The target is an Hcp family type VI secretion system effector from Enterobacteriaceae.

Target sequence: MAYDIFLKIDGIDGESMDDKHKNEIEVLSWRWNIHQESTMHAGSGLGSGKVSVTNLEFEHYIDRASPNLFKYCSSGKHIPKSILVMRKAGGNPLEYLKYTFTDLIVAVVSPSGSKEGEIASRERVELSFSTVKQEYVVQNQQGGSGGTITAGYDFKANKEI

Starting minibinder sequence: GMEEVERLMDEVLRLAMPYLPEEHKELPRRQFELLKKEFRKKVTQELIEYLEYLIRKLEEVVRAKAKDPEILRRFQRAAREALEELRRILRAQ

Modelled complex:
């Protein structure tokens, strides 16, 4: 396990005991995708094409967040902000990568279970969102921060932020 | 065997317990007891992965709060030995 992965979702508590990420969701895996459609077939349009984005998908063990994820998904309740952090585990932890997502809803909740692994049951969750801001920390030669590179996009307004 | 695994799991939890906030102590106790119950029935890869996950969460707390580095080393040793024995049992089933 090379990383600790924490997901904070406004209004939804998980079970993290971490001092800096108390009650956040501990994430097993995550993914999302951004895609620029190529128009090479027609050769039209100077400048921007329309970018598409997938939901943020993550997997976690079913925990105290799970009933609220179900409830928010069922009602379509708006979530102002969610923050995903990746941290290098070990003696000198460094939070490498931080995504801040805004204007979310819980789009999908897919729990699964079995007779043998009920206490180890997982669920896959998808969050839709309007914006993302990415912060990446460059590691210096001493293993600390050598600076931060940022980028952000508002998919609803189709512009950088 | 399984008796050794359970002793090692008890040691892991005992080493972490002083560093957990009071409101967070009961959940790990319950989770470890449920895991022992399931391991007595059958060791599976899924249950080993879940134990590894719980151990990692506890390790984060011990690493952050235990001032004596020997505490973390003992925690890590007990955890490694428990997981290694479980993997051996899984292969032999």
């Amino acid at each position: 396990m090379a990383y600790d992965i924490f997901l904070k979702i406004d209004g939804i508590d998980g079970e993290s005991m971490d001092d800096k990420h108390k009650n956040e969701i501990e994430v097993l895996s995550w993914r999302w995708n951004i895609h620029q459609e190529s128009t090479m077939h027609a050769g039209s349009g100077l400048g921007s094409g329309k970018v598409s984005v997938t939901n943020l998908e993550f997997e976690h063990y079913i925990d105290r967040a799970s009933p609220n994820l179900f409830k928010y998904c069922s009602s379509g309740k708006h979530i102002p902000k969610s923050i995903l952090v990746m941290r290098k585990a070990g003696g000198n932890p460094l939070e490498y990568l931080k995504y801040t997502f805004t204007d979310l809803i819980v789009a999908v909740v897919s729990p699964s279970g079995s007779k043998e692994g009920e206490i180890a049951s997982r669920e896959r969750v998808e969050l839709s969102f309007s914006t993302v801001k990415q912060e990446y920390v460059v590691q210096n030669q001493q293993g600390g921060s050598g600076g931060t590179i940022t980028a952000g996009y508002d998919f609803k307004a189709n512009k950088e932020i | 065997g399984m008796e050794e695994v359970e002793r090692l799991m008890d040691e892991v939890l005992r080493l972490a317990m002083p560093y957990l906030p009071e409101e967070h102590k009961e959940l790990p106790r319950r989770q470890f007891e449920l895991l022992k119950k399931e391991f007595r029935k059958k060791v599976t890869q899924e249950l080993i992965e879940y134990l590894e996950y719980l151990i990692r969460k506890l390790e984060e707390v011990v690493r952050a709060k235990a001032k004596d580095p020997e505490i973390l080393r003992r925690f890590q040793r007990a955890a490694r030995e428990a997981l290694e024995e479980l993997r051996r049992i899984l292969r032999a089933q």

Every structure and binding outcome here is a computed prediction, with nothing measured.

Is any binding benefit predicted from changing the binder's L to S at position 34 and E to G at position 52?

No benefit is predicted, and no harm. On helix 2, the small serine still meets the target's I119, as leucine does. Position 52, on helix 3, makes no lasting contact with either residue in place. The starting design remains the baseline.

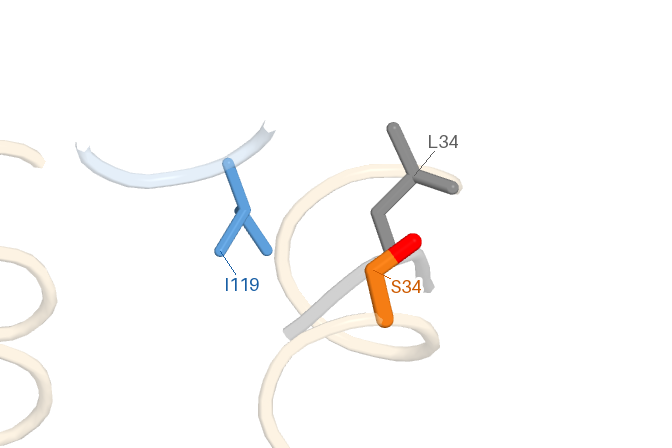
L to S at position 34 beside the target's I119, with the old side chain gray, the new one orange and target residues blue. Dashes in these pictures mark polar contacts in a single prediction; a bond that most other predictions lack is treated as absent in the text.

Is it true that H to Y at position 24 would leave predicted binding unaffected?

No, predicted binding rises. Histidine on helix 2 only grazes the target's M17, K22 and N23, whereas tyrosine rests against M17 and hydrogen-bonds to N23. The larger ring probably fills the space beside this target loop better. This candidate becomes the baseline.

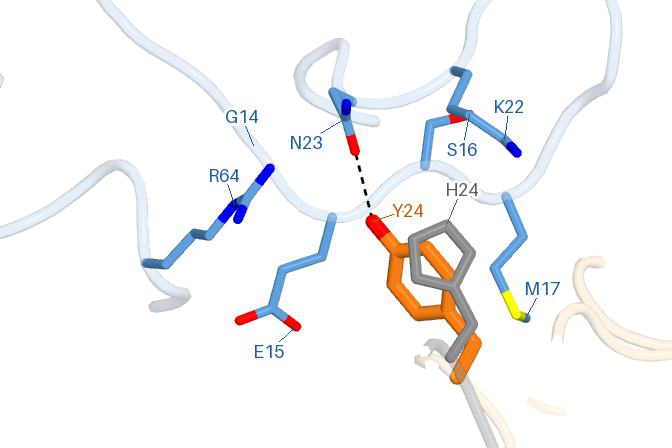
H to Y at position 24, with target residues including M17, K22 and N23.

What is the verdict on L to I at position 58: tighter, looser or the same in the model?

The same. Both side chains only brush the target's M17 from helix 3, so moving the branch point seems to matter little. The baseline keeps leucine.

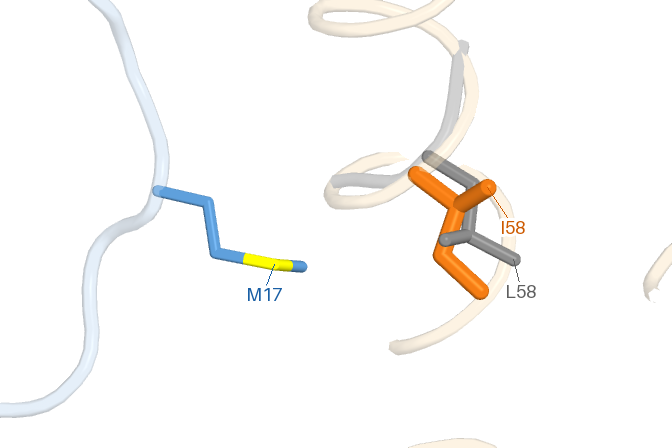
L to I at position 58, near the target's M17.

Is the candidate with Q to V at position 31 expected to hold the target more tightly?

Seemingly not; its predicted grip loosens sharply. Glutamine on helix 2 makes only glancing contact with the target's I119, yet with valine the binder cannot be placed reliably. That faint contact does not explain so large a loss. Glutamine stays.

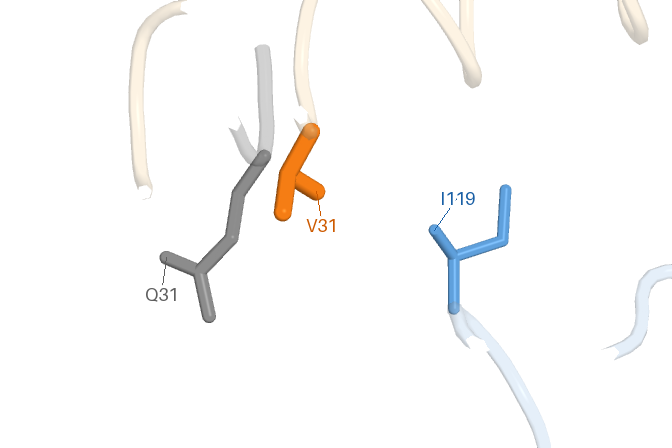
Q to V at position 31, with the target's I119.

Can the candidate with Y to T at position 50 out-bind the baseline in the model?

No, it is predicted to fall far short. Tyrosine on helix 3 lies against the target's Y61, I119 and A120, and with threonine no dependable bound arrangement emerges. A short, branched side chain probably cannot replace the broad ring on this hydrophobic patch, and tyrosine is retained.

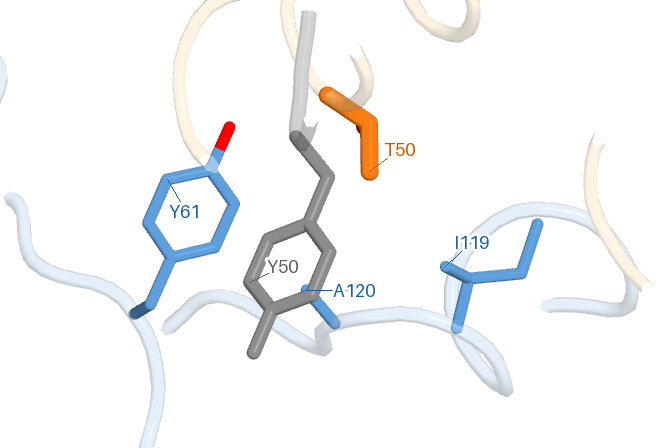
Y to T at position 50, with the target's Y61, I119 and A120.

In the computational model, does L to A at position 47 tighten or loosen the complex?

It loosens the modelled complex. Leucine on helix 3 lightly touches the target's E116 and I119, while alanine makes no consistent contact. Leucine, which stays, may help seal the edge of this patch or support neighboring binder side chains.

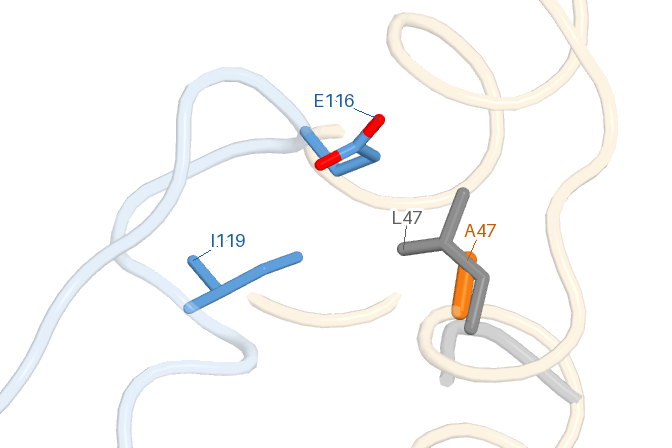
L to A at position 47, with the target's E116 and I119.

Does R to S at position 63 bring any predicted binding benefit?

Neither benefit nor harm is predicted. Arginine on helix 3 leans on the target's G90, and serine gives up that contact, which suggests it contributes little. The baseline is unchanged.

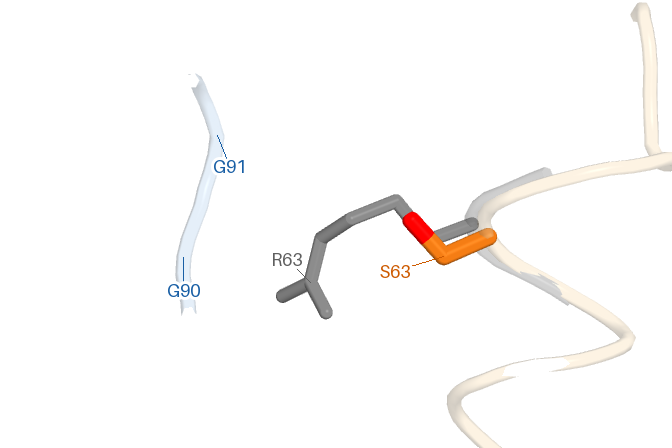
R to S at position 63, with the target's G90 and G91.

Would Y to V at position 50, together with R to G at position 63, leave computed binding unaffected?

No, computed binding drops. Valine still reaches the target's Y61, I119 and A120, while glycine loses the contact with its G90. Elsewhere, the binder's R30 gains a salt bridge to target E118, its E38 meets target E116, and its Q31 replaces its L34 against target I119.

These gains do not rescue the candidate, and neither mutation is kept. Losing the ring is a plausible cause, but glycine can also destabilize a helix, and the two effects are not separated.

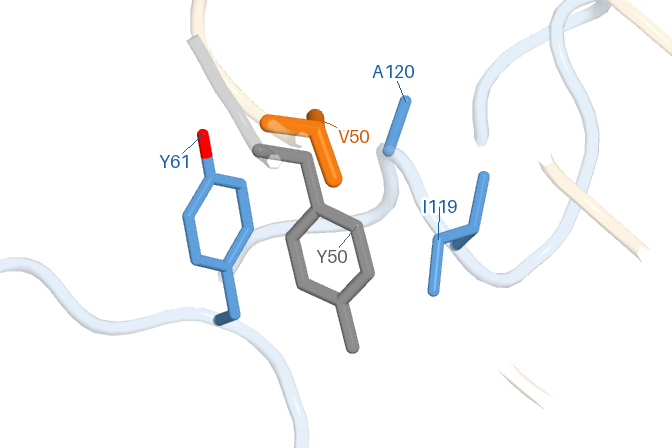
Y to V at position 50, with the target's Y61, I119 and A120.

Is modelled binding tighter, looser or the same with A to R at position 64?

Looser. Alanine on helix 3 just reaches the target's D19. Arginine might seem a natural partner for that acid, but it ends up near the target's R87, where the two positive charges probably repel. Alanine stays.

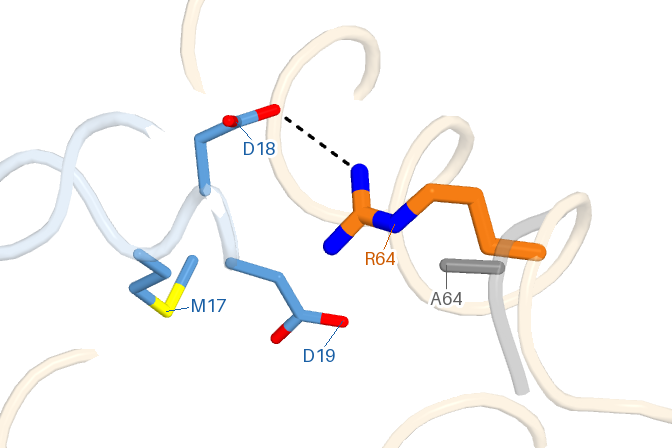
A to R at position 64, with the target's M17, D18 and D19.

Does R to K at position 63 give the binder a firmer predicted hold?

Seemingly not; its modelled grip stays similar. Lysine keeps the charge but only skims the target's G90, against which arginine rests. As with serine, weakening this contact appears to cost little, and the baseline stands.

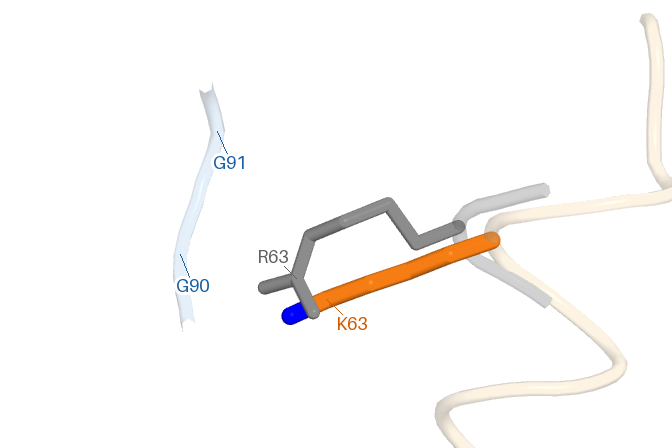
R to K at position 63, with the target's G90 and G91.

Can the candidate with K to R at position 57 beat the baseline's predicted binding?

No, it falls short in the model. Both residues, on helix 3, hydrogen-bond to the backbone of the target's E15 and touch its E26. Arginine adds a salt bridge to E15 but loses contact with the target's M17. Lysine's slimmer chain may fit this spot better, and it is kept.

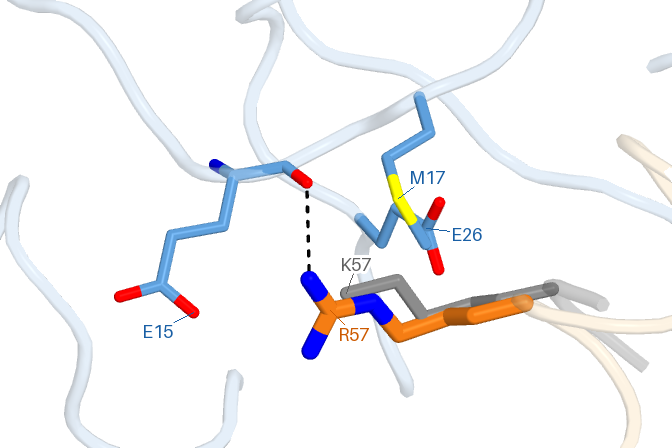
K to R at position 57, with the target's E15, M17 and E26.

Does V to F at position 61 tighten or loosen the modelled complex?

The modelled complex loosens. Both side chains meet the target's M17 from helix 3, but with phenylalanine other interactions disappear: binder Y24's hydrogen bond to target N23, binder K57's contact with target M17, and binder E60's salt bridge to target R87. The bulky ring probably crowds its neighbors. Valine stays.

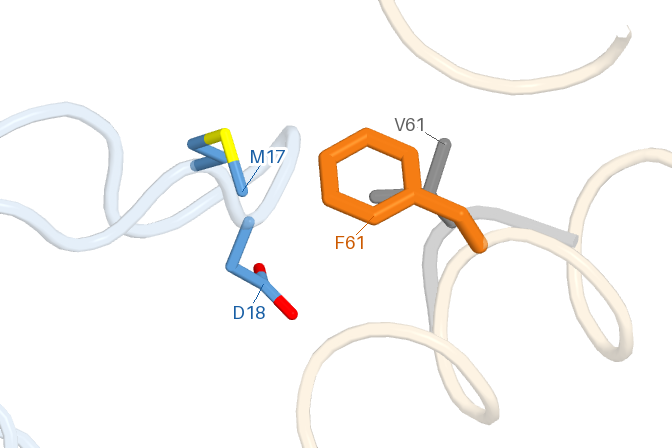
V to F at position 61, with the target's M17 and D18.

Is any binding benefit expected from Y to F at both positions 24 and 53?

Yes, there is a predicted benefit. The binder's F24 gives up the hydrogen bond to target N23, keeps target M17, and also nestles against E15, S16 and K22 in that loop. On helix 3, the binder's F53 adds the target's E26 and L28 to the contact tyrosine makes with its Y61. The binder's E60 also no longer sits near the like-charged target D18.

Dropping the hydroxyls may let the rings settle more closely, though neither mutation can be credited alone. Both enter the baseline.

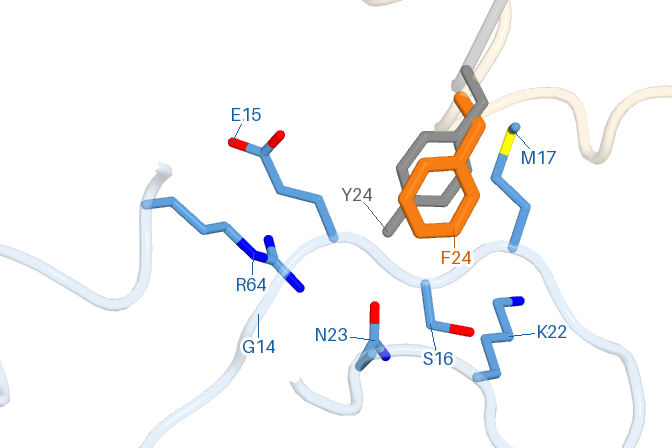
Y to F at position 24, with target residues including E15, S16, M17, K22 and N23.

Is it true that L to F at position 27 makes no difference to predicted binding?

No, predicted binding drops steeply. Leucine on helix 2 sits against the target's E15, while phenylalanine finds no stable contact. The binder's F24 also loses E15, and its E23 loses a salt bridge to target K22. The ring may be too large to let this helix seat against the loop, and leucine is retained.

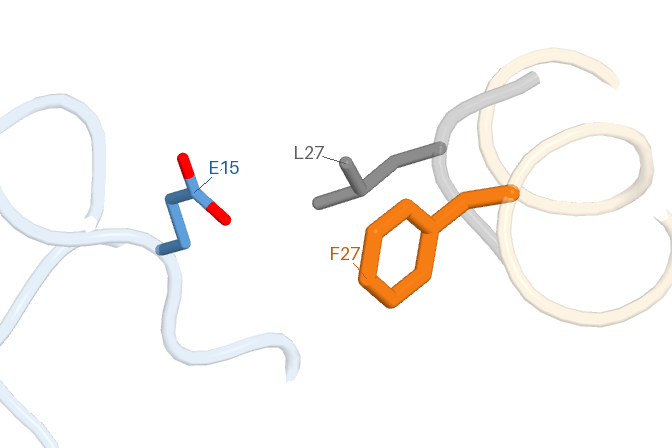
L to F at position 27, with the target's E15.

What is the computed verdict on E to N at position 46: tighter, looser or the same?

The same. Glutamate on helix 3 scarcely reaches the target's A120. Asparagine touches and hydrogen-bonds to the target's E116, which the binder's T44 now meets too. These polar contacts may only repay the cost of displacing water, and the mutation is not carried forward.

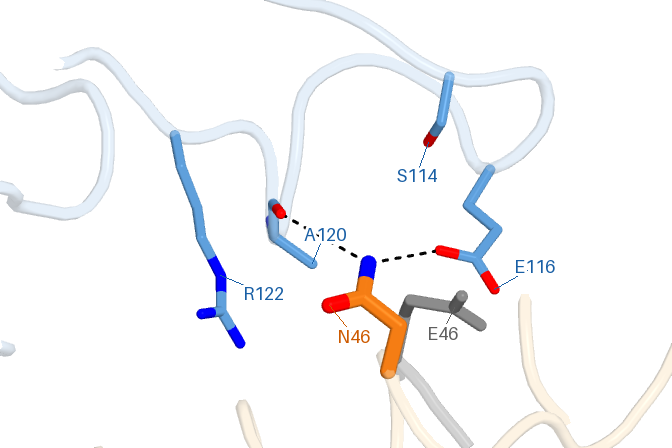
E to N at position 46, with the target's S114, E116, A120 and R122.

Does the candidate with E to R at position 60 hold the target more tightly in the model?

Seemingly yes, its predicted grip tightens. Glutamate on helix 3 puts a negative charge beside the target's D4. Arginine lies along the target's D4 and F6 and forms salt bridges with its D4 and E26, while the binder's T44 gains contact with target E116. Turning repulsion into attraction probably outweighs the nearness of the target's positive R87. This candidate becomes the baseline.

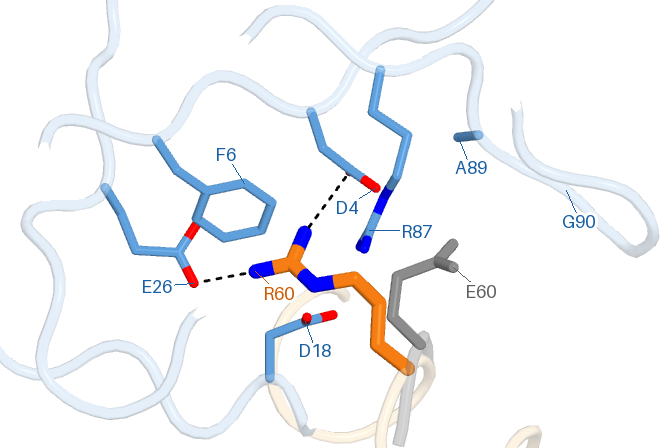
E to R at position 60, with target residues including D4, F6, E26 and R87.

Can the candidate with L to E at position 34 out-bind the modelled baseline?

No, a tie is predicted. Glutamate meets the target's I119, as leucine and serine do, so this contact does not appear to need a hydrophobic side chain. Leucine stays.

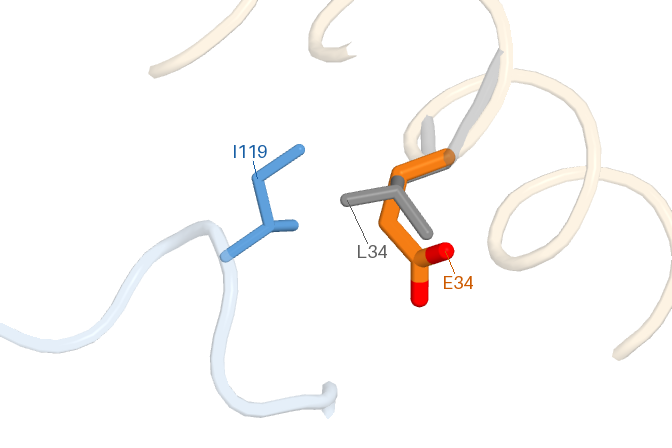
L to E at position 34, beside the target's I119.

Which design comes out best overall?

It is the one that differs from the start by H to F at position 24, Y to F at position 53 and E to R at position 60. Its predicted binding is far better than the start's, and its interface is modelled with confidence.

Final sequence: GMEEVERLMDEVLRLAMPYLPEEFKELPRRQFELLKKEFRKKVTQELIEYLEFLIRKLERVVRAKAKDPEILRRFQRAAREALEELRRILRAQ

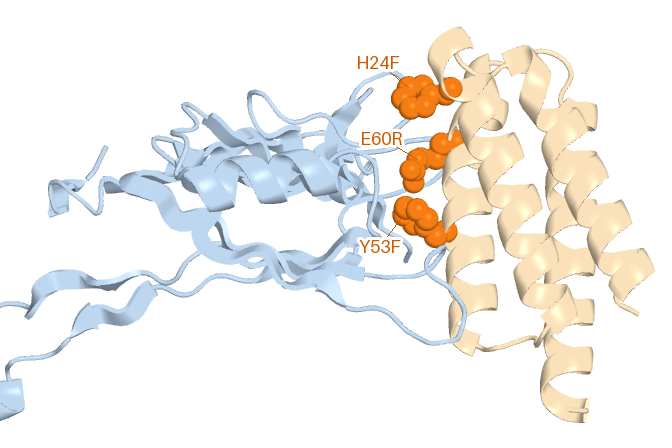
The whole final complex, with the target pale blue, the binder pale orange and side chains that differ from the start as orange spheres.

What does this target want from a binder?

The predictions favor aromatic rings at binder positions 24, 50 and 53. F24 lies against the target loop around M17, Y50 covers the target's Y61, I119 and A120, and F53 meets its E26, L28 and Y61. They also favor positive charge facing the target's acids, with the binder's R60 bridging target D4 and E26, and lysine rather than arginine at position 57.

The binder's L27, Q31, L47 and V61 are best kept, while positions 34, 46, 52, 58 and 63 tolerate at least some change. The predictions disfavor bulky rings at positions 27 and 61, a short side chain at 47 or 50, valine at 31, and arginine at 64, where it approaches the target's R87.